Engineer: A phenylalanine sits midway along a helix in the site on our target, a DUF6888 domain-containing protein from Nostocales.

The target sequence is: MQQQPNHRQLREFVSMSQWLTSSSFPLHLIRMDERTRDVFILAGDILEITIREDGQVYYDQTLHSDTSKAELRDYVLKHREDNEAFYKFSDRVRATAKPIDGDEFFQILASASKYQ

The starting minibinder, 78 residues long, is: MSKLSEEDKEILKGIINIHDLMKKKGFDISESYFIMLEIAEAIVERDGSEDAIKLYNELKEAEDDPEKVVEIFKKYAN

Predicted starting complex, target first:
């Protein structure tokens, strides 16, 4: 179907998913963007996690005040076979996503939990 | 090669742990099931071993049952 993540990306996925799940963030979507080779995760109500091909992890948030992004996020979750919608959302996240270092992840989850 | 790499076995073990955590949290595992299948298919395509092919075929027969998927993962993680 699409190219698979490399082993570094899979290891980061497992680590991030364990953290997200243990912090009560359900995983709603995981898929690869074949164009960029990003592993893309939608978690909880507002959180987007991207694991790039080199293993670096990025995050973004879909605040409810950003109506157009929130509507696109909801559409992507409900229409998982619509690749063009996913690519539009993935591009939007990639444009604003910020890198995560290990010390920041707990603070990112704490901030995002306010919107659960 | 006949066996999954040690790296892929660790990924399977991690997915098993995520499944157990989801159950403890009371999350709807039917949504998580599709996520686990996508990752399992990525592992199968990446690894290419005889066991990866067997794992893939068993997953296709699992009928979208997350408990069957987890048992298959346990079989191939060892």
């Amino acid at each position: 179907m699409q190219q698979q993540p490399n082993h570094r990306q899979l290891r980061e996925f497992v680590s991030m998913s364990q953290w997200l799940t243990s912090s009560s963030f359900p995983l709603h979507l995981i898929r690869m963007d074949e164009r960029t080779r990003d592993v893309f995760i939608l978690a909880g109500d507002i959180l987007e996690i991207t694991i790039r091909e080199d293993g670096q992890v990025y995050y973004d948030q879909t605040l409810h005040s950003d109506t157009s992004k929130a509507e696109l996020r909801d559409y992507v979750l409900k229409h998982r076979e619509d690749n063009e919608a996913f690519y539009k959302f993935s591009d939007r996240v990639r444009a604003t996503a910020k890198p995560i270092d290990g010390d920041e992840f707990f603070q990112i989850l704490a901030s995002a939990s306010k919107y659960q | 090669m006949s066996k999954l790499s040690e790296e892929d076995k660790e990924i399977l073990k991690g997915i098993i742990n995520i499944h157990d955590l989801m159950k403890k949290k009371g999350f709807d595992i039917s949504e998580s099931y599709f996520i686990m299948l996508e990752i399992a298919e990525a592992i199968v395509e990446r690894d290419g071993s005889e066991d990866a092919i067997k794992l893939y075929n068993e997953l296709k027969e699992a009928e979208d049952d997350p408990e069957k998927v987890v048992e298959i993962f346990k079989k191939y993680a060892n």

How do they meet?

Analyst: All structures and outcomes here are predicted, not measured. That phenylalanine, F13, meets I35 and I39 on the binder's second helix. The binder's first helix runs along the target from H7 to S24.

Engineer: Where does binder mutation F27W stand against the start?

Analyst: Behind it, by prediction. The binder's loop residue F27 rests against target T21, S24, F25 and P26. Tryptophan yields no reliable pose, so crowding is only a guess. F27 stays.

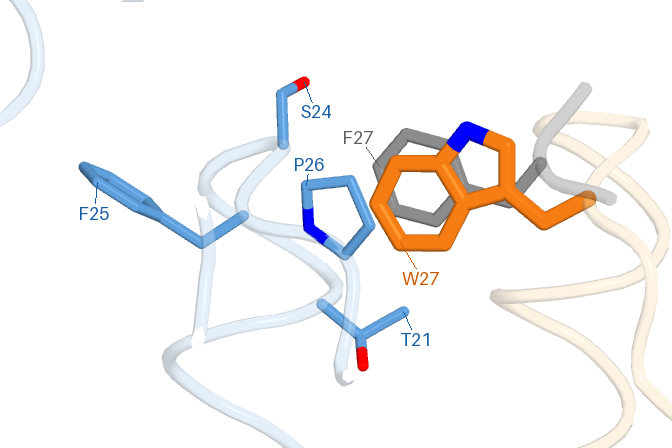
F27W beside target T21, S24, F25 and P26, with the old side chain gray, the new one orange and target residues blue. These views use one predicted model apiece and draw its polar contacts as dashes; only those that persist from model to model count as bonds in the text.

Engineer: Is I39L likely to strengthen binding?

Analyst: No, it is predicted to be about neutral. Leucine keeps the contact with target F13 and loses L10, suggesting that the latter matters little here. I39 stays.

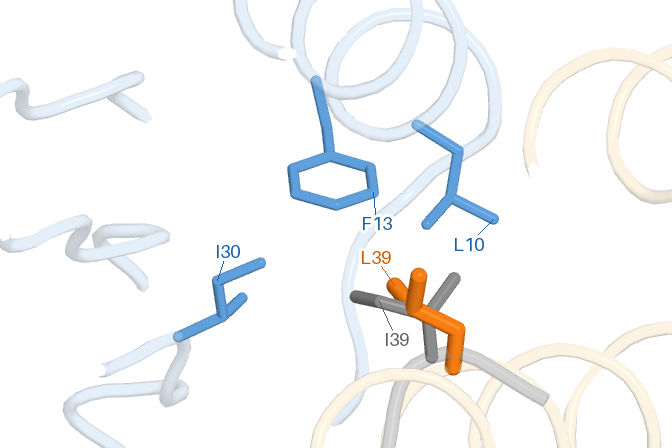
I39L beside target L10, F13 and I30.

Engineer: Where does the variant combining I18V and V69A land?

Analyst: Above the start in predicted binding, so both mutations carry forward. On the first helix, valine keeps target S17 and Q18 but gives up V14. Position 69, on the fourth helix, has no lasting target contact either way. The contacts don't explain the gain, and neither mutation can be credited alone.

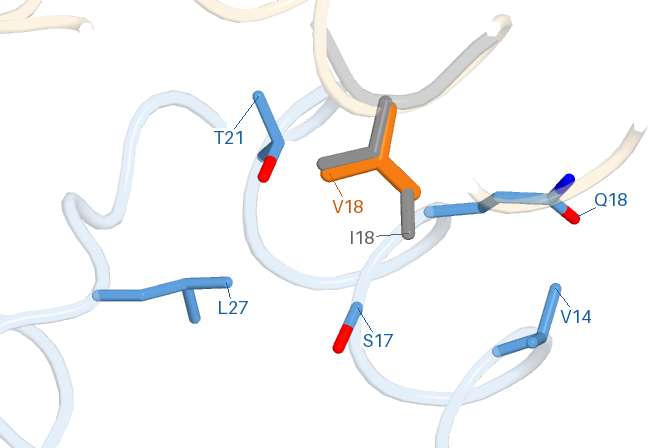
I18V beside target V14, S17 and Q18.

Engineer: Is V18M a poorer or better binder than the best design so far?

Analyst: Far poorer, as modelled. Valine fits against target S17 and Q18, whereas methionine gives no dependable pose. Its longer chain may not fit between the helices.

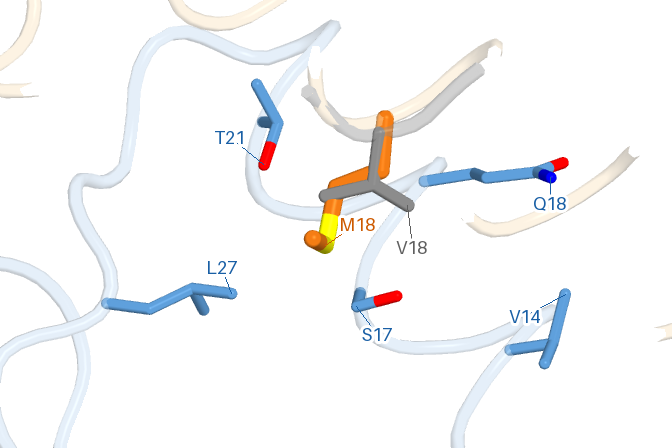
V18M beside target V14, S17 and Q18.

Engineer: Could V18S give a tighter hold?

Analyst: No, a much looser one is predicted. Again, no trustworthy pose replaces valine's packing on target S17 and Q18. Serine is small and polar, so the position may need a compact hydrophobic group. V18 stays.

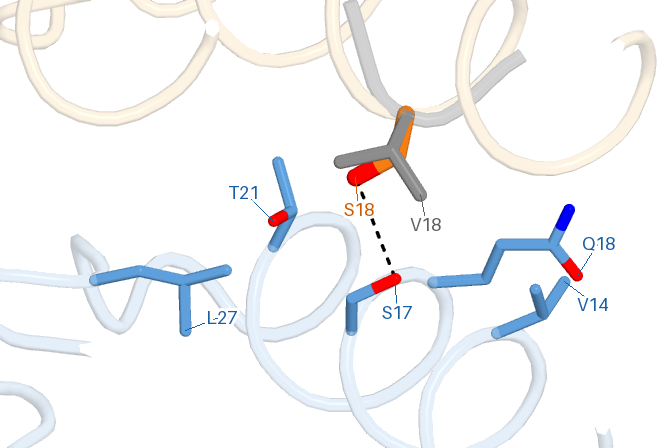
V18S beside target V14, S17 and Q18.

Engineer: Is R46E a gain-of-affinity mutation?

Analyst: No, computed affinity is about unchanged. On the second helix, arginine lies against target H7; glutamate does too, and adds N6. Tolerating the reversal suggests that the sign of the charge matters little. R46 is kept.

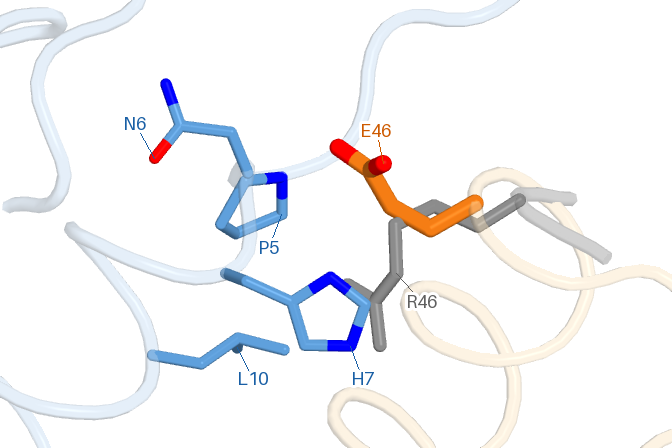
R46E beside target N6 and H7.

Engineer: Where does A42N stand against the best design so far?

Analyst: Behind it in the predictions. This second-helix alanine tucks against target Q4 and L10, and asparagine trades L10 for P5. Binder L21 gains target Q18 and binder I35 gains target L27, without compensating. A larger, polar group probably suits this close approach poorly. A42 stays.

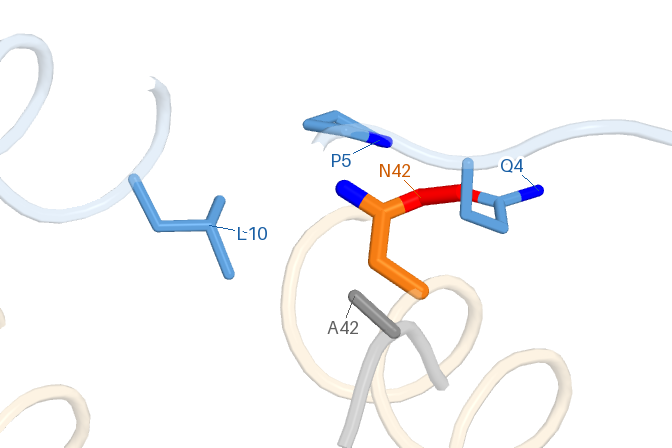
A42N beside target Q4, P5 and L10.

Engineer: Is R46Q likely to strengthen binding?

Analyst: Yes, that is the prediction, and it carries forward. Glutamine keeps arginine's contact with target H7 and adds a hydrogen bond to the P5 backbone. Its amide can donate to a carbonyl, which glutamate normally cannot, and that may explain their different results.

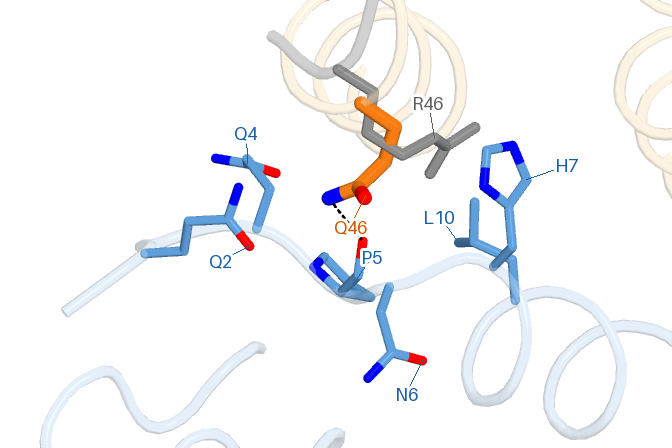
R46Q beside target P5, N6 and H7.

Engineer: Where does the E38M variant land?

Analyst: Above the best design so far, as computed, and it takes over. The second-helix glutamate only grazes target Q4, while methionine nestles against P5, F13 and I30. A flexible nonpolar chain plausibly suits that hydrophobic patch better than a charge. Binder E31 also gains packing and a backbone hydrogen bond with target I30, and binder I39 shifts from target F13 to L10.

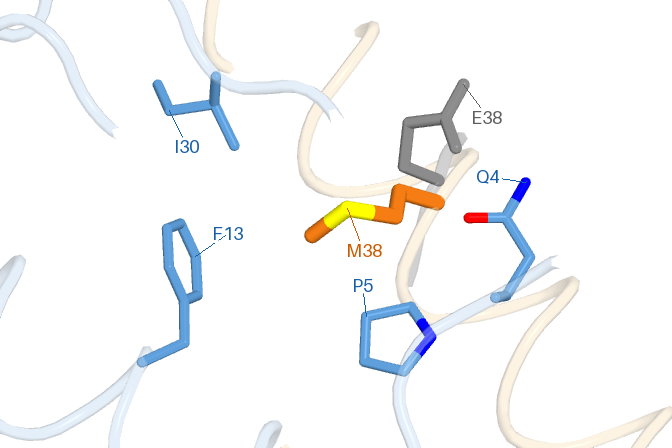
E38M beside target Q4, P5, F13 and I30.

Engineer: Is F27I a poorer or better binder?

Analyst: An equivalent one, by prediction. Isoleucine keeps target S24 and P26 but drops T21 and F25. Elsewhere, packing shifts and hydrogen bonds to target Q18 and S24 disappear. The aromatic ring seems dispensable, but without a gain, F27 stays.

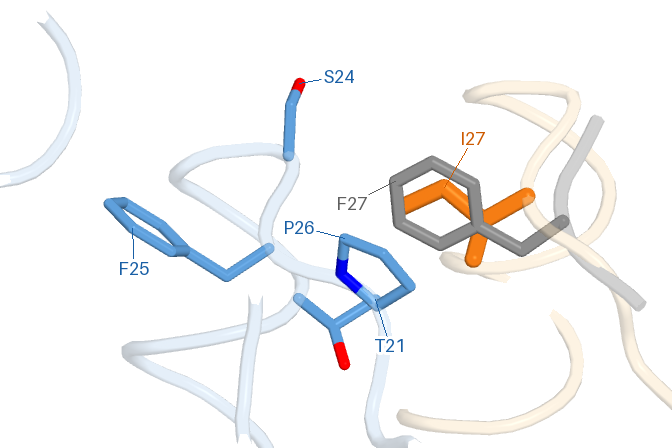
F27I beside target T21, S24, F25 and P26.

Engineer: Could M22Q give a tighter hold?

Analyst: Yes, a tighter hold is expected, and it carries forward. On the first helix, methionine simply leans on target T21. Glutamine packs against T21, P26 and L27, and hydrogen bonds to T21 and the backbone of F25 and L27. An amide both donates and accepts, which probably suits this exposed loop backbone. Among other shifts, binder K25 gains a hydrogen bond to the target's T21 backbone, while binder G14 loses one to target Q18.

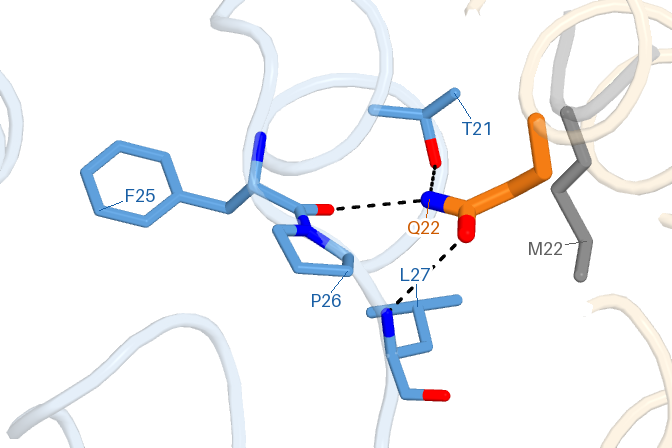
M22Q beside target T21, F25, P26 and L27.

Engineer: Do Q22K and E45K together gain affinity?

Analyst: No, predicted affinity falls sharply. K22 merely brushes target T21, losing glutamine's hydrogen bonds. On the second helix, E45 lies along target Q2, Q3 and Q4, bonding to the backbone of the latter two, whereas K45 hardly reaches Q4. This variant alone can't divide the blame, and neither mutation is kept.

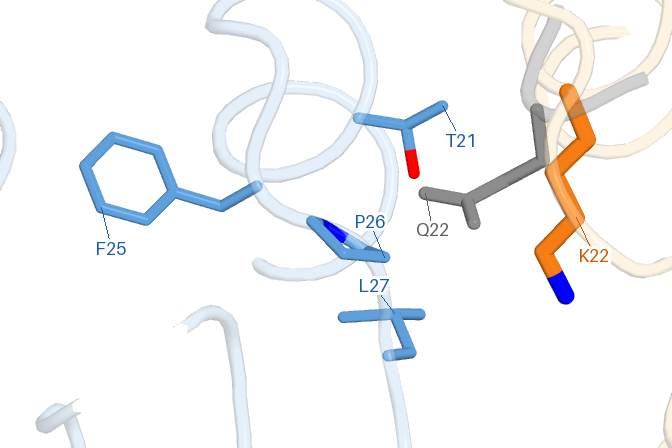
Q22K, from the double mutation, beside target T21, F25, P26 and L27.

Engineer: Where does Q22K alone stand against the best design so far?

Analyst: Behind it, though the predicted drop is smaller than the pair's. The same bonds to target T21, F25 and L27 vanish, perhaps because lysine is longer and cannot accept hydrogen bonds. The comparison suggests that E45K adds harm of its own. Q22 stays.

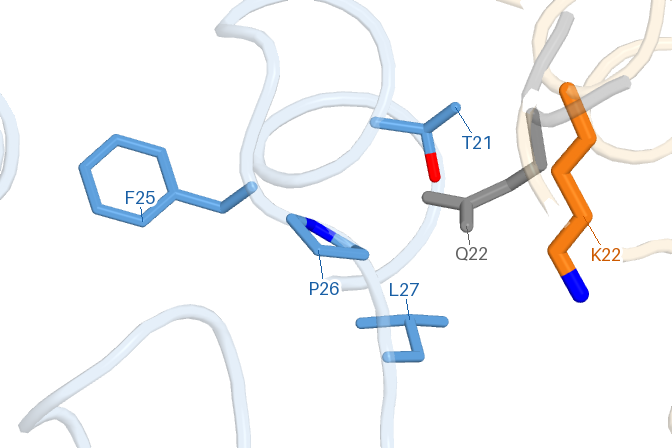
Q22K beside target T21, F25, P26 and L27.

Engineer: Is M38I likely to strengthen binding?

Analyst: No, it is predicted to weaken it. Isoleucine keeps target P5 and I30 but misses F13, and binder E45 loses contacts with target Q2 and Q3. Reach seems to matter as well as hydrophobicity. M38 stays.

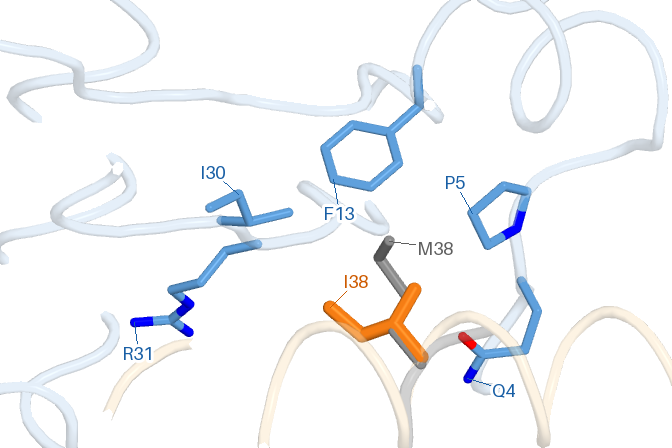
M38I beside target P5, F13 and I30.

Engineer: Where does the I11W variant land?

Analyst: Below the best design so far, as modelled. This first-helix isoleucine sits on target L10 and V14. Tryptophan swaps V14 for H7, and binder D8 loses its hydrogen bond to that histidine. The bulky ring may disturb the local fit. I11 stays.

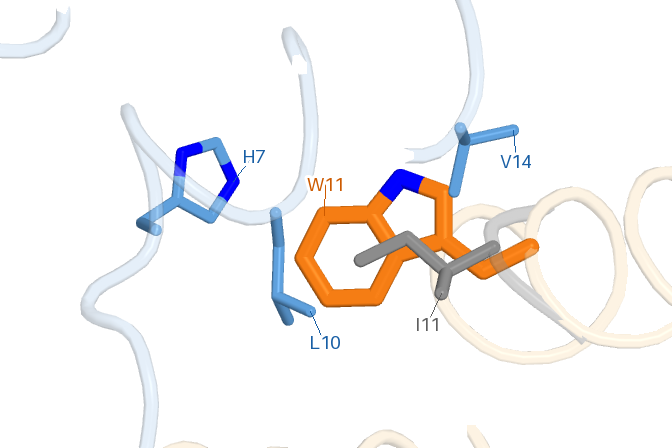
I11W beside target H7, L10 and V14.

Engineer: Is E7K a poorer or better binder?

Analyst: The prediction is an equivalent one. On the first helix, lysine keeps target H7 but loses glutamate's salt bridge to R11. Binder I11 picks up target R11, and binder D8 loses its bond to target H7. The salt bridge appears expendable, though E7 stays.

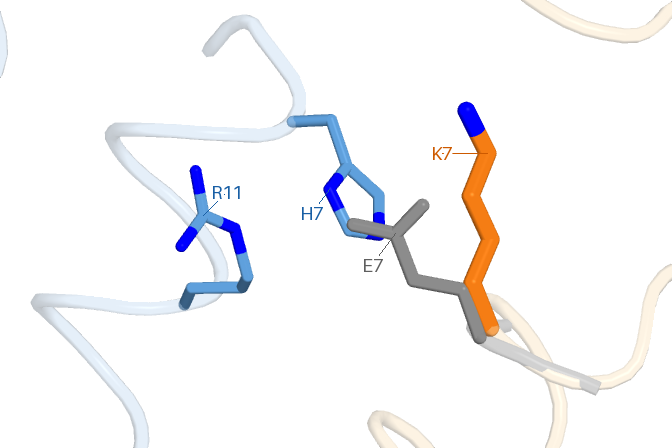
E7K beside target H7 and R11.

Engineer: Which design is best overall?

Analyst: The one carrying I18V, M22Q, E38M, R46Q and V69A. It is predicted to bind far better than the start, with a confidently modelled interface.

Its sequence is: MSKLSEEDKEILKGIINVHDLQKKKGFDISESYFIMLMIAEAIVEQDGSEDAIKLYNELKEAEDDPEKAVEIFKKYAN

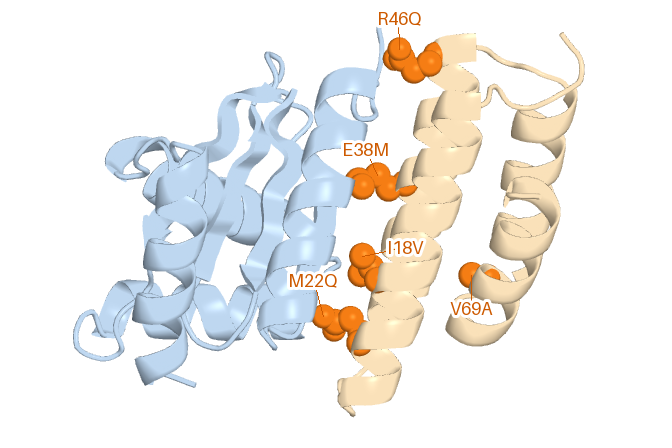
The final complex, with the target pale blue, the binder pale orange and side chains that differ from the start as orange spheres.

Engineer: What does this target want from a binder?

Analyst: The predictions favor a hydrophobic center flanked by hydrogen bonds to the target's backbone. Binder I35, M38 and I39 cover target F13, with a long, flexible chain preferred at 38. Along the target's helix, branched aliphatic residues suit binder positions 11 and 18.

On one flank, glutamine at binder position 22 engages target T21 and the following loop, beside a moderately sized hydrophobic residue at binder position 27. On the other, the binder does best with alanine at 42, probably glutamate at 45, and glutamine at 46, although Q46's bond to target P5 is absent from the final model.

In the binder, the predictions disfavor tryptophan at 11 or 27, methionine or serine at 18, glutamate or isoleucine at 38, asparagine at 42, and lysine at 22 and probably 45.